# Designing a minibinder against SHANK3

The target, from murine SH3 and multiple ankyrin repeat domains protein 3 (SHANK3): GPGSEFDTRHETREDRTKRLFRHYTVGSYDSLTSHSDYVIDDKVAILQKRDHEGFGFVLRGAKAETPIEEFTPTPAFPALQYLESVDVEGVAWRAGLRTGDFLIEVNGVNVVKVGHKQVVGLIRQGGNRLVMKVVSVTR

The starting minibinder, of 63 residues: QLKEEFKKALKEESKKNGISESEKEIFEKFIEILFEDEDFDEKTAKFFLKLIENNLLDSVRIQ

The binder's C-terminal strand paired with the target strand running from F57 to G61. Its second helix lay across target Y38, E84 and V137, and its third faced the target loop from K63 to L80. Nothing was measured in a laboratory: every structure and outcome is a computed prediction.

## The second helix and terminal strand

The first variant was E13K/I26L/E38S. Binder I26 had packed against target E84, T99 and G100, while E13 and E38 had no steady partners. Predicted engagement remained steady, and the starting design stayed the current lead. L26 touched target Y82 and G100, suggesting room for either aliphatic shape.

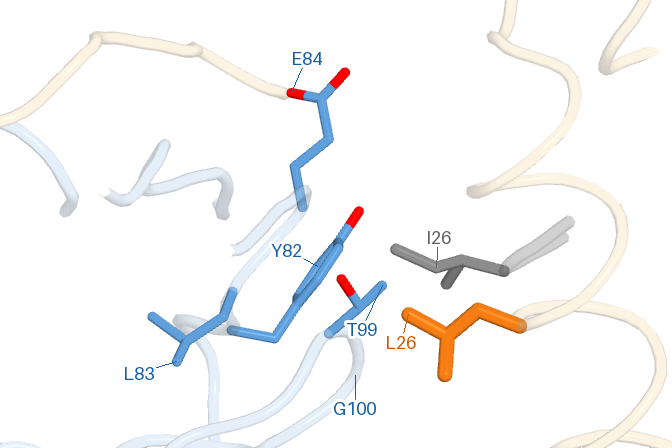
I26L near target Y82, E84, T99 and G100, with the old side chain gray, the new one orange and target residues blue. These views use one predicted model apiece and draw its polar contacts as dashes; the text follows the consensus of the predictions, so the two can differ.

In E38Q/N55S/V60M, the changes fell on the unengaged E38, on N55, whose backbone bonded to target K63, and on V60, which paired with target L59 and touched V120. The interface was predicted to bind far worse. No reliable pose emerged; methionine may suit the strand less than β-branched valine, but no change was isolated.

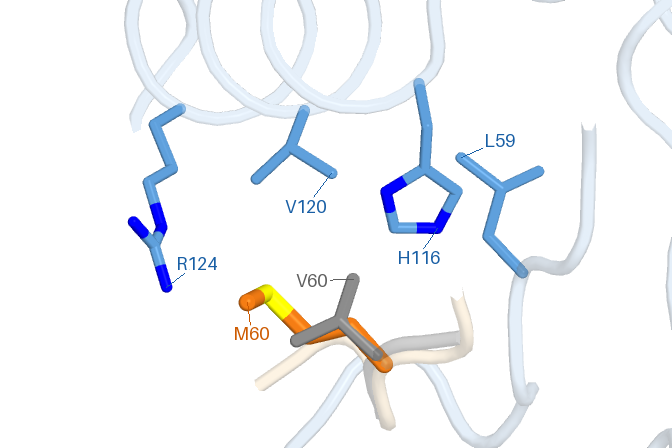
V60M near target L59, H116, V120 and R124.

## The third helix and strand pocket

F47L/L51K/L56A altered F47, which lay against target T66, F71 and L80; L51, against target A62 and T66; and L56, backbone-bonded to target K63. The binder was now predicted to bind less readily. Its pose shifted, and although A56 kept the backbone bond, L47 and K51 found no steady partners. A smaller side chain and a charged one probably covered this loop poorly.

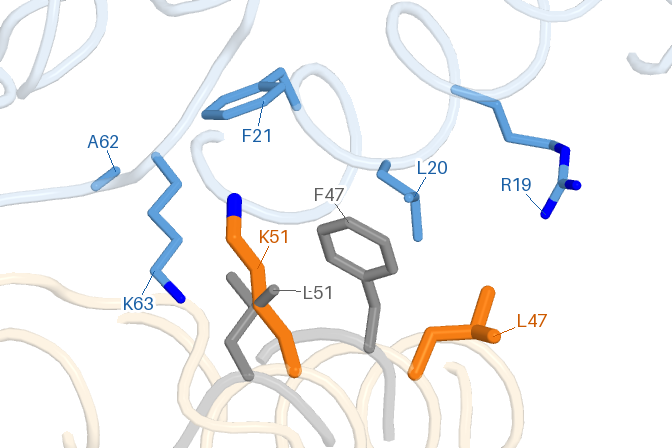
F47L and L51K with target R19, L20, F21, A62 and K63, the old binder overlaid on the new pose.

Next came K29Y/S59F/I62N. K29 had bonded to target V137, S59 to target R60 and E84, and I62 had sat among target F55, F57, L59, V120 and I123. The modelled complex appeared far less stable than the current lead and had no dependable pose. Polar asparagine in a hydrophobic pocket or a bulky ring replacing serine could each be responsible.

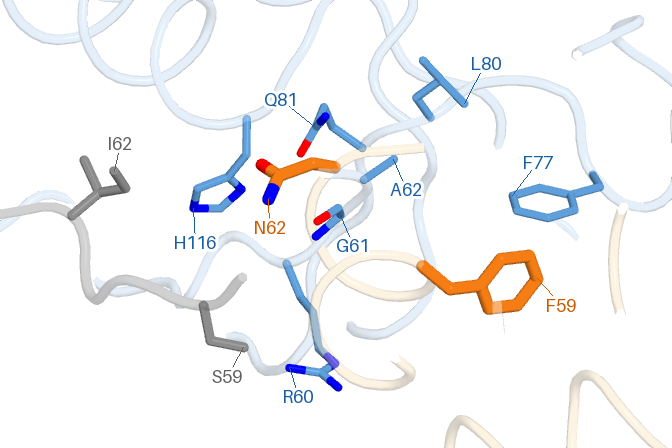
I62N and S59F with target R60, G61, A62 and H116, the variant overlaid on the earlier pose.

F30I/L51Q/D58F replaced F30, which touched target F102; L51, beside target A62 and T66; and D58, which paired with target G61 and touched K63 and H116. Binding was expected to be weaker than the current lead's. F58 additionally reached target K117, but I30 lost contact and Q51 only grazed target A62. Lost helix packing may have outweighed the gain.

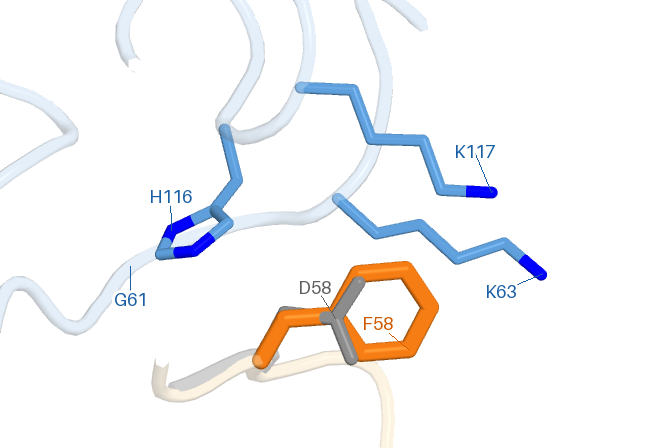
D58F among target G61, K63, H116 and K117.

F47V/I62V shortened the side chains facing the target's F71 loop and F57 pocket. Predicted engagement faded. V47 touched target E70 and F71 but not T66 or L80, and V62 retained only target F57. Both sites remained hydrophobic, so insufficient bulk was the likely problem.

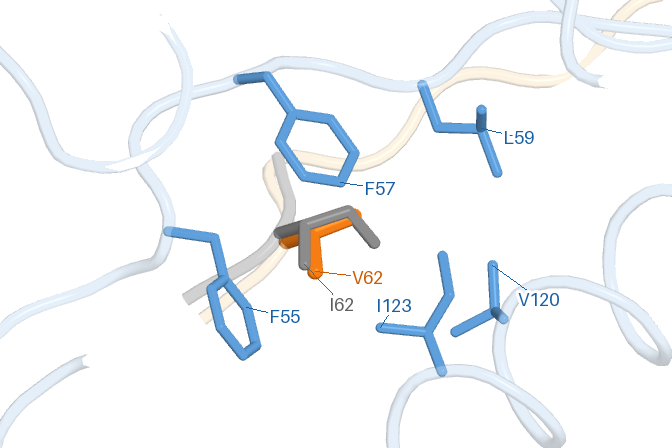
I62V among target F55, F57, L59, V120 and I123.

T44Q changed a residue that rested on target F77. The interface was predicted to bind no differently. Glutamine touched target T74 instead, apparently an even trade, and the starting design remained the current lead.

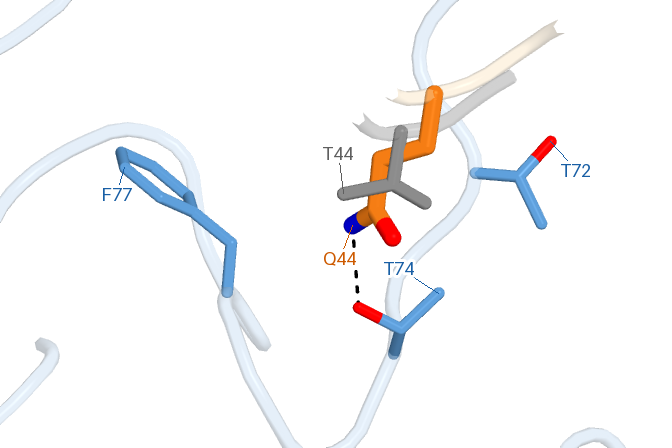
T44Q beside target T72, T74 and F77.

## The loop between the second and third helices

F30Q/E38P replaced the ring against target F102 and a loop glutamate without a steady partner. The binder was predicted to bind more readily, and this variant became the current lead. Q30 bonded to the backbone of target A76 and touched F77 and F102, while binder L34 also reached target F77. P38 made no steady contact but may have stiffened the loop; either change could have helped.

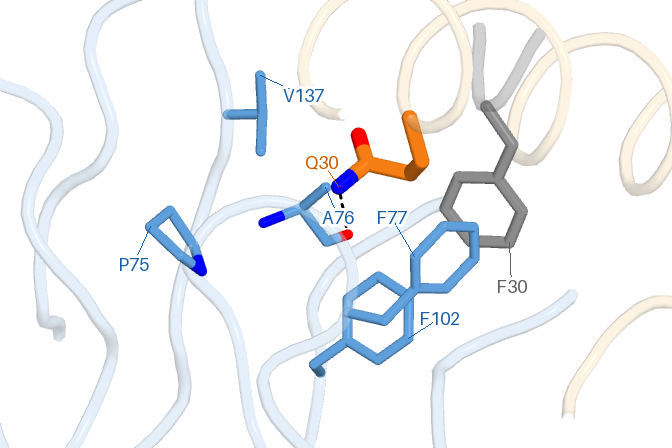
F30Q near target P75, A76, F77, F102 and V137.

D39E lengthened an acidic residue that had no steady partner in the current lead. The modelled complex appeared far more stable, and the change was carried forward. E39 lay against target T74 and P75, which the extra methylene presumably brought within reach. Binder N17 and I19 also gained contacts with target E84, suggesting a wider adjustment.

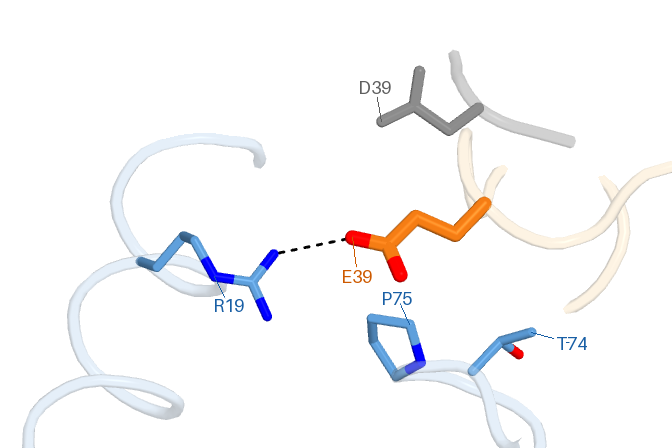
D39E with target R19, T74 and P75, the old binder overlaid on the new pose.

P38M replaced a proline that only brushed target Y24. Binding was expected to be far weaker than the current lead's. M38 gained packing on target I40 and P75, yet binder F27 lost target E84 and T99. Proline's restraint on the backbone may have mattered more than added contact.

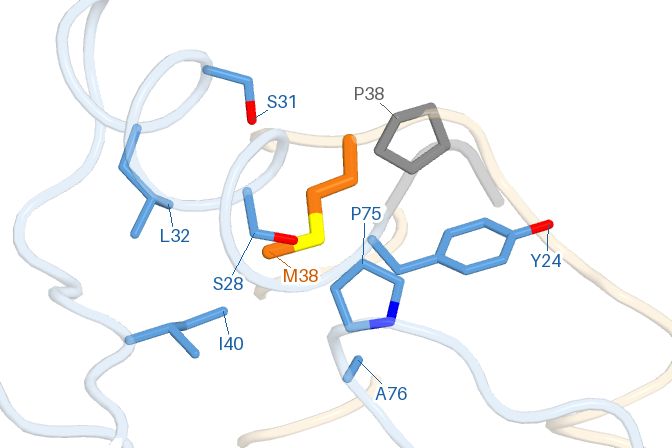
P38M with target Y24, I40, P75 and A76.

## The arginine flanks and adjoining loops

In I19T/I33M/E36D, I19 had touched target E84, I33 had nestled among target Y38, V137, T138 and R139, and E36 had formed a salt bridge with target R139. Predicted engagement faded sharply. T19 and D36 had no steady partners, and M33 touched only target Y38 and A76. Reach and shape were plausibly lost, though the three effects could not be separated.

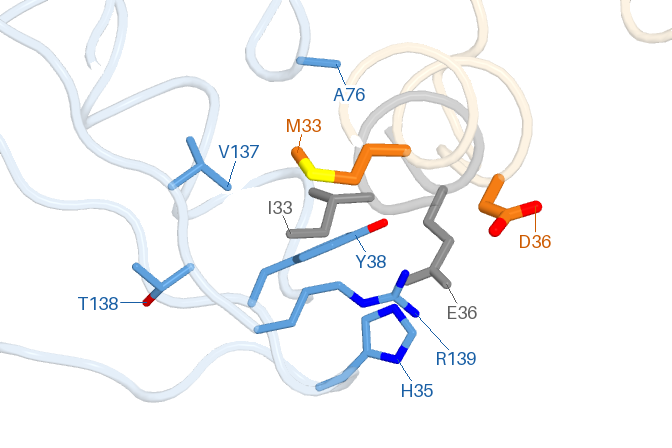
I33M and E36D near target Y38, A76, V137 and R139.

E13Y replaced a glutamate that by now formed a salt bridge with target R60. The interface was predicted to bind far worse. Tyrosine still hydrogen-bonded to that arginine but offered no countercharge, and binder I19 left target E84. Lysine had been tolerated when position 13 was unengaged, so any need for an acid probably depended on the pose.

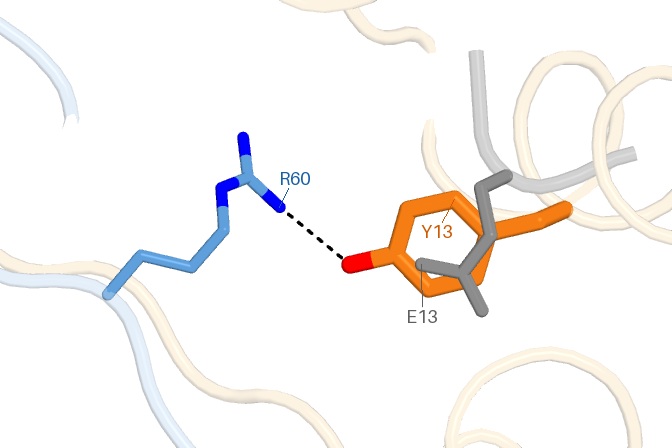
E13Y beside target R60, the old binder overlaid on the new pose.

E32K/E36D changed two acids near target R139: E32 skimmed it and E36 formed the salt bridge. The binder was predicted to bind far less readily. K32 and D36 merely grazed target Y38 and S36, respectively. Aspartate again made no bridge, probably being too short, and lysine may have been repelled by the arginine.

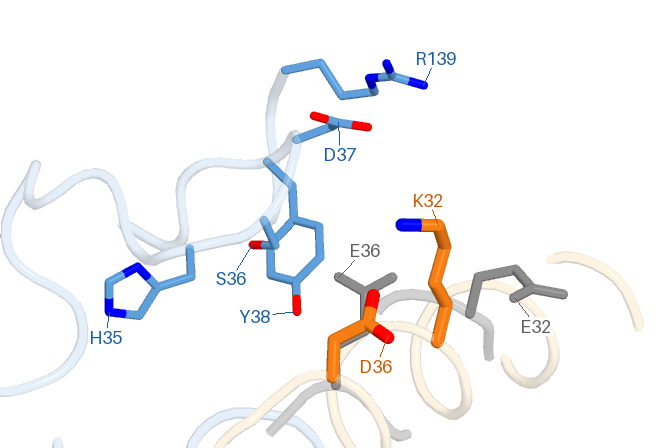
E36D and E32K near target S36, Y38 and R139.

I33D/D37I/T44V altered I33 in the target's Y38 patch; D37, hydrogen-bonded to target T74 and the A76 backbone; and T44, lightly touching target T72 and T74. The modelled complex appeared far less stable than the current lead. D33 gained a salt bridge with target R139 but lost V137 and T138. I37 packed on target Y38 and A76 without hydrogen bonds, and V44 met target F77. The swapped polarities at 33 and 37 likely mismatched both surfaces.

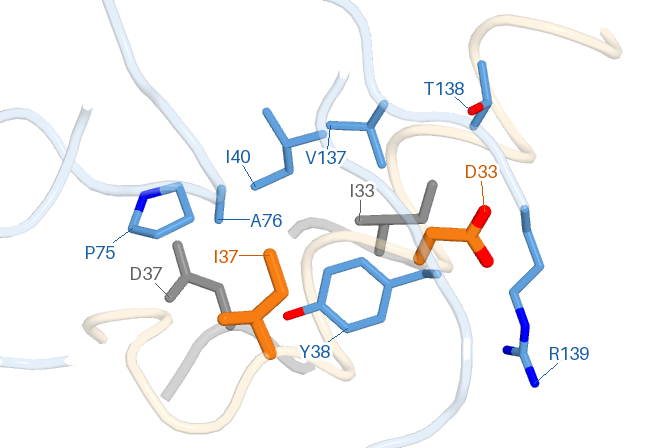
D37I and I33D near target Y38, P75, A76, V137 and R139.

L57Q changed a strand residue lying over target R60, G61 and A62. Binding was expected to be on par with the current lead's, which was retained. Q57 kept the first two contacts and bonded to target Y82, perhaps offsetting lost packing. Binder E13's salt bridge and the N17 and I19 contacts with target E84 also vanished, so their loss alone could not explain the earlier declines.

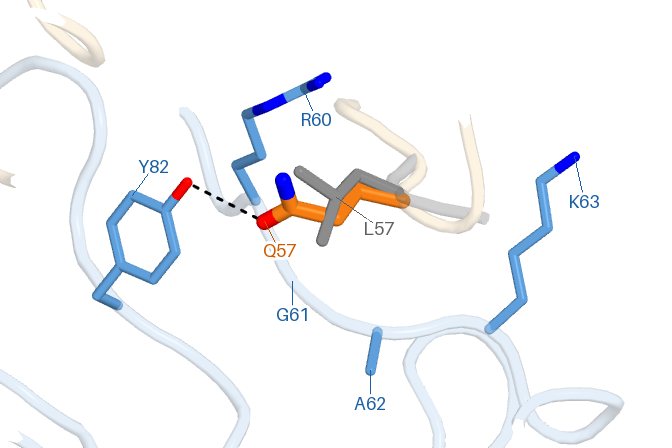
L57Q near target R60, G61, A62 and Y82.

P38E restored the original residue in place of the proline grazing target Y24. Predicted engagement fell steeply. E38 again had no steady partner, so direct contacts explained little. Together with P38M, this isolated proline's value in the current lead, probably in shaping the loop bearing D37 and E39.

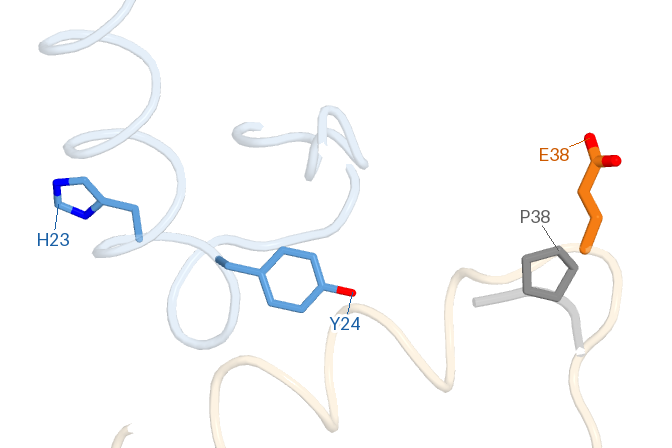
P38E near target H23 and Y24.

E36F/F40Q replaced the acid paired with target R139 and a ring resting on target F77. The interface was predicted to bind worse. The pose shifted, with F36 against target E14, T17 and S34, and Q40 against target T72. These contacts apparently did not make up for the salt bridge and aromatic packing.

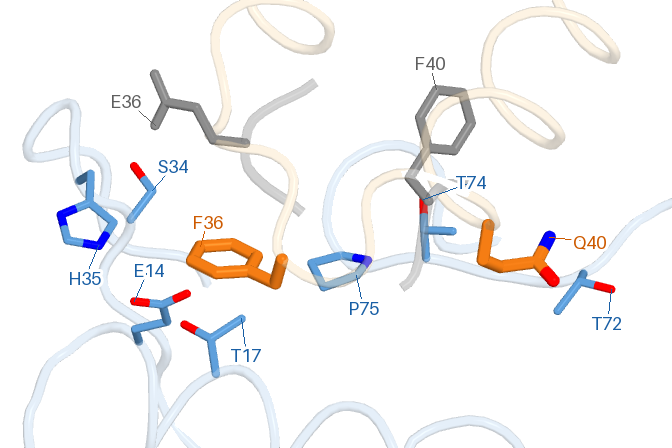
E36F and F40Q with target E14, T17, S34 and T72, the old binder overlaid on the new pose.

## The third helix and C-terminus

T44Q/I62F/Q63N changed T44, just touching target T72 and T74; I62, in the hydrophobic pocket; and Q63, loosely contacting target K49 and E53 to F55. The binder was predicted to bind more readily, and the variant became the current lead. Q44 bonded to the backbones of target E70 and T72. F62 packed on target F57, V120 and I123 and added a backbone bond to G56, while N63 only brushed target G54. The ring may have seated the strand better, but T44Q, though neutral earlier, might also have contributed here.

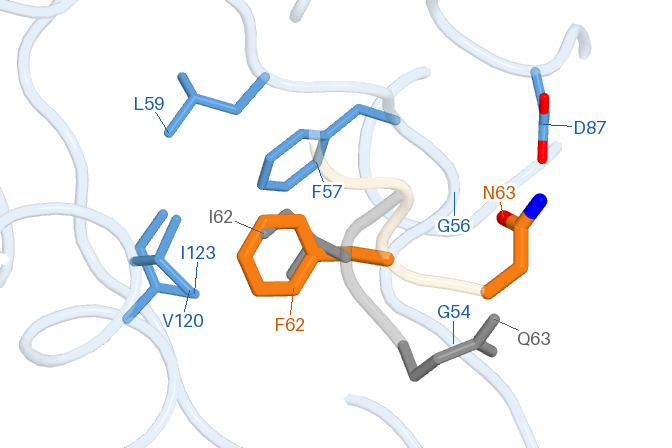
I62F and Q63N near target G54, G56, F57, V120 and I123.

## The whole interface

This last variant was the best overall, with a confidently modelled interface and far better predicted binding than the start. It carried F30Q/E38P/D39E/T44Q/I62F/Q63N.

Its sequence: QLKEEFKKALKEESKKNGISESEKEIFEKQIEILFEDPEFDEKQAKFFLKLIENNLLDSVRFN

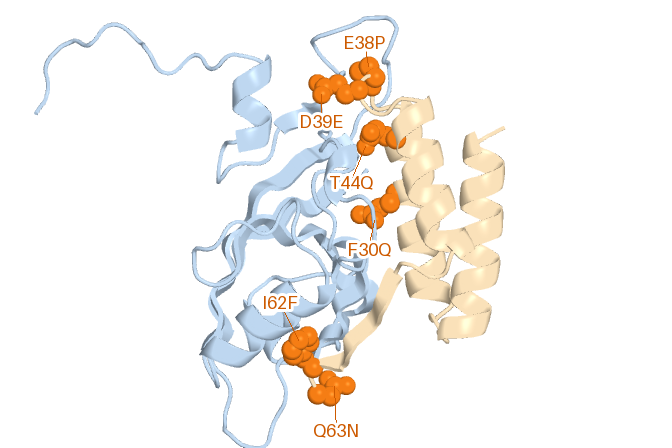
The final complex, with the target pale blue, the binder pale orange and side chains differing from the start as orange spheres.

The predictions favored a binder strand paired along target F55 to G61, with valine at 60 and a large hydrophobe at 62, either isoleucine or phenylalanine. They also favored hydrophobic cover from binder F40, F47 and L51 over the target's T66 to F77 loop, and from I33 over target Y38 and V137. Variants with smaller or polar residues at these sites fared worse, although always alongside other changes.

The clearest single preferences were binder P38, probably for loop shape, and E39, for reach toward target T74 and P75. The best models also used Q30, D37 and Q44 to hydrogen-bond to the target backbone, and E13 and E36 to pair with target R60 and R139. Position 57 accepted leucine or glutamine. The predictions argued against replacing the loop proline, shortening E36 or E39, putting tyrosine at 13, and trading a well-matched side chain for one that merely touched more of the target.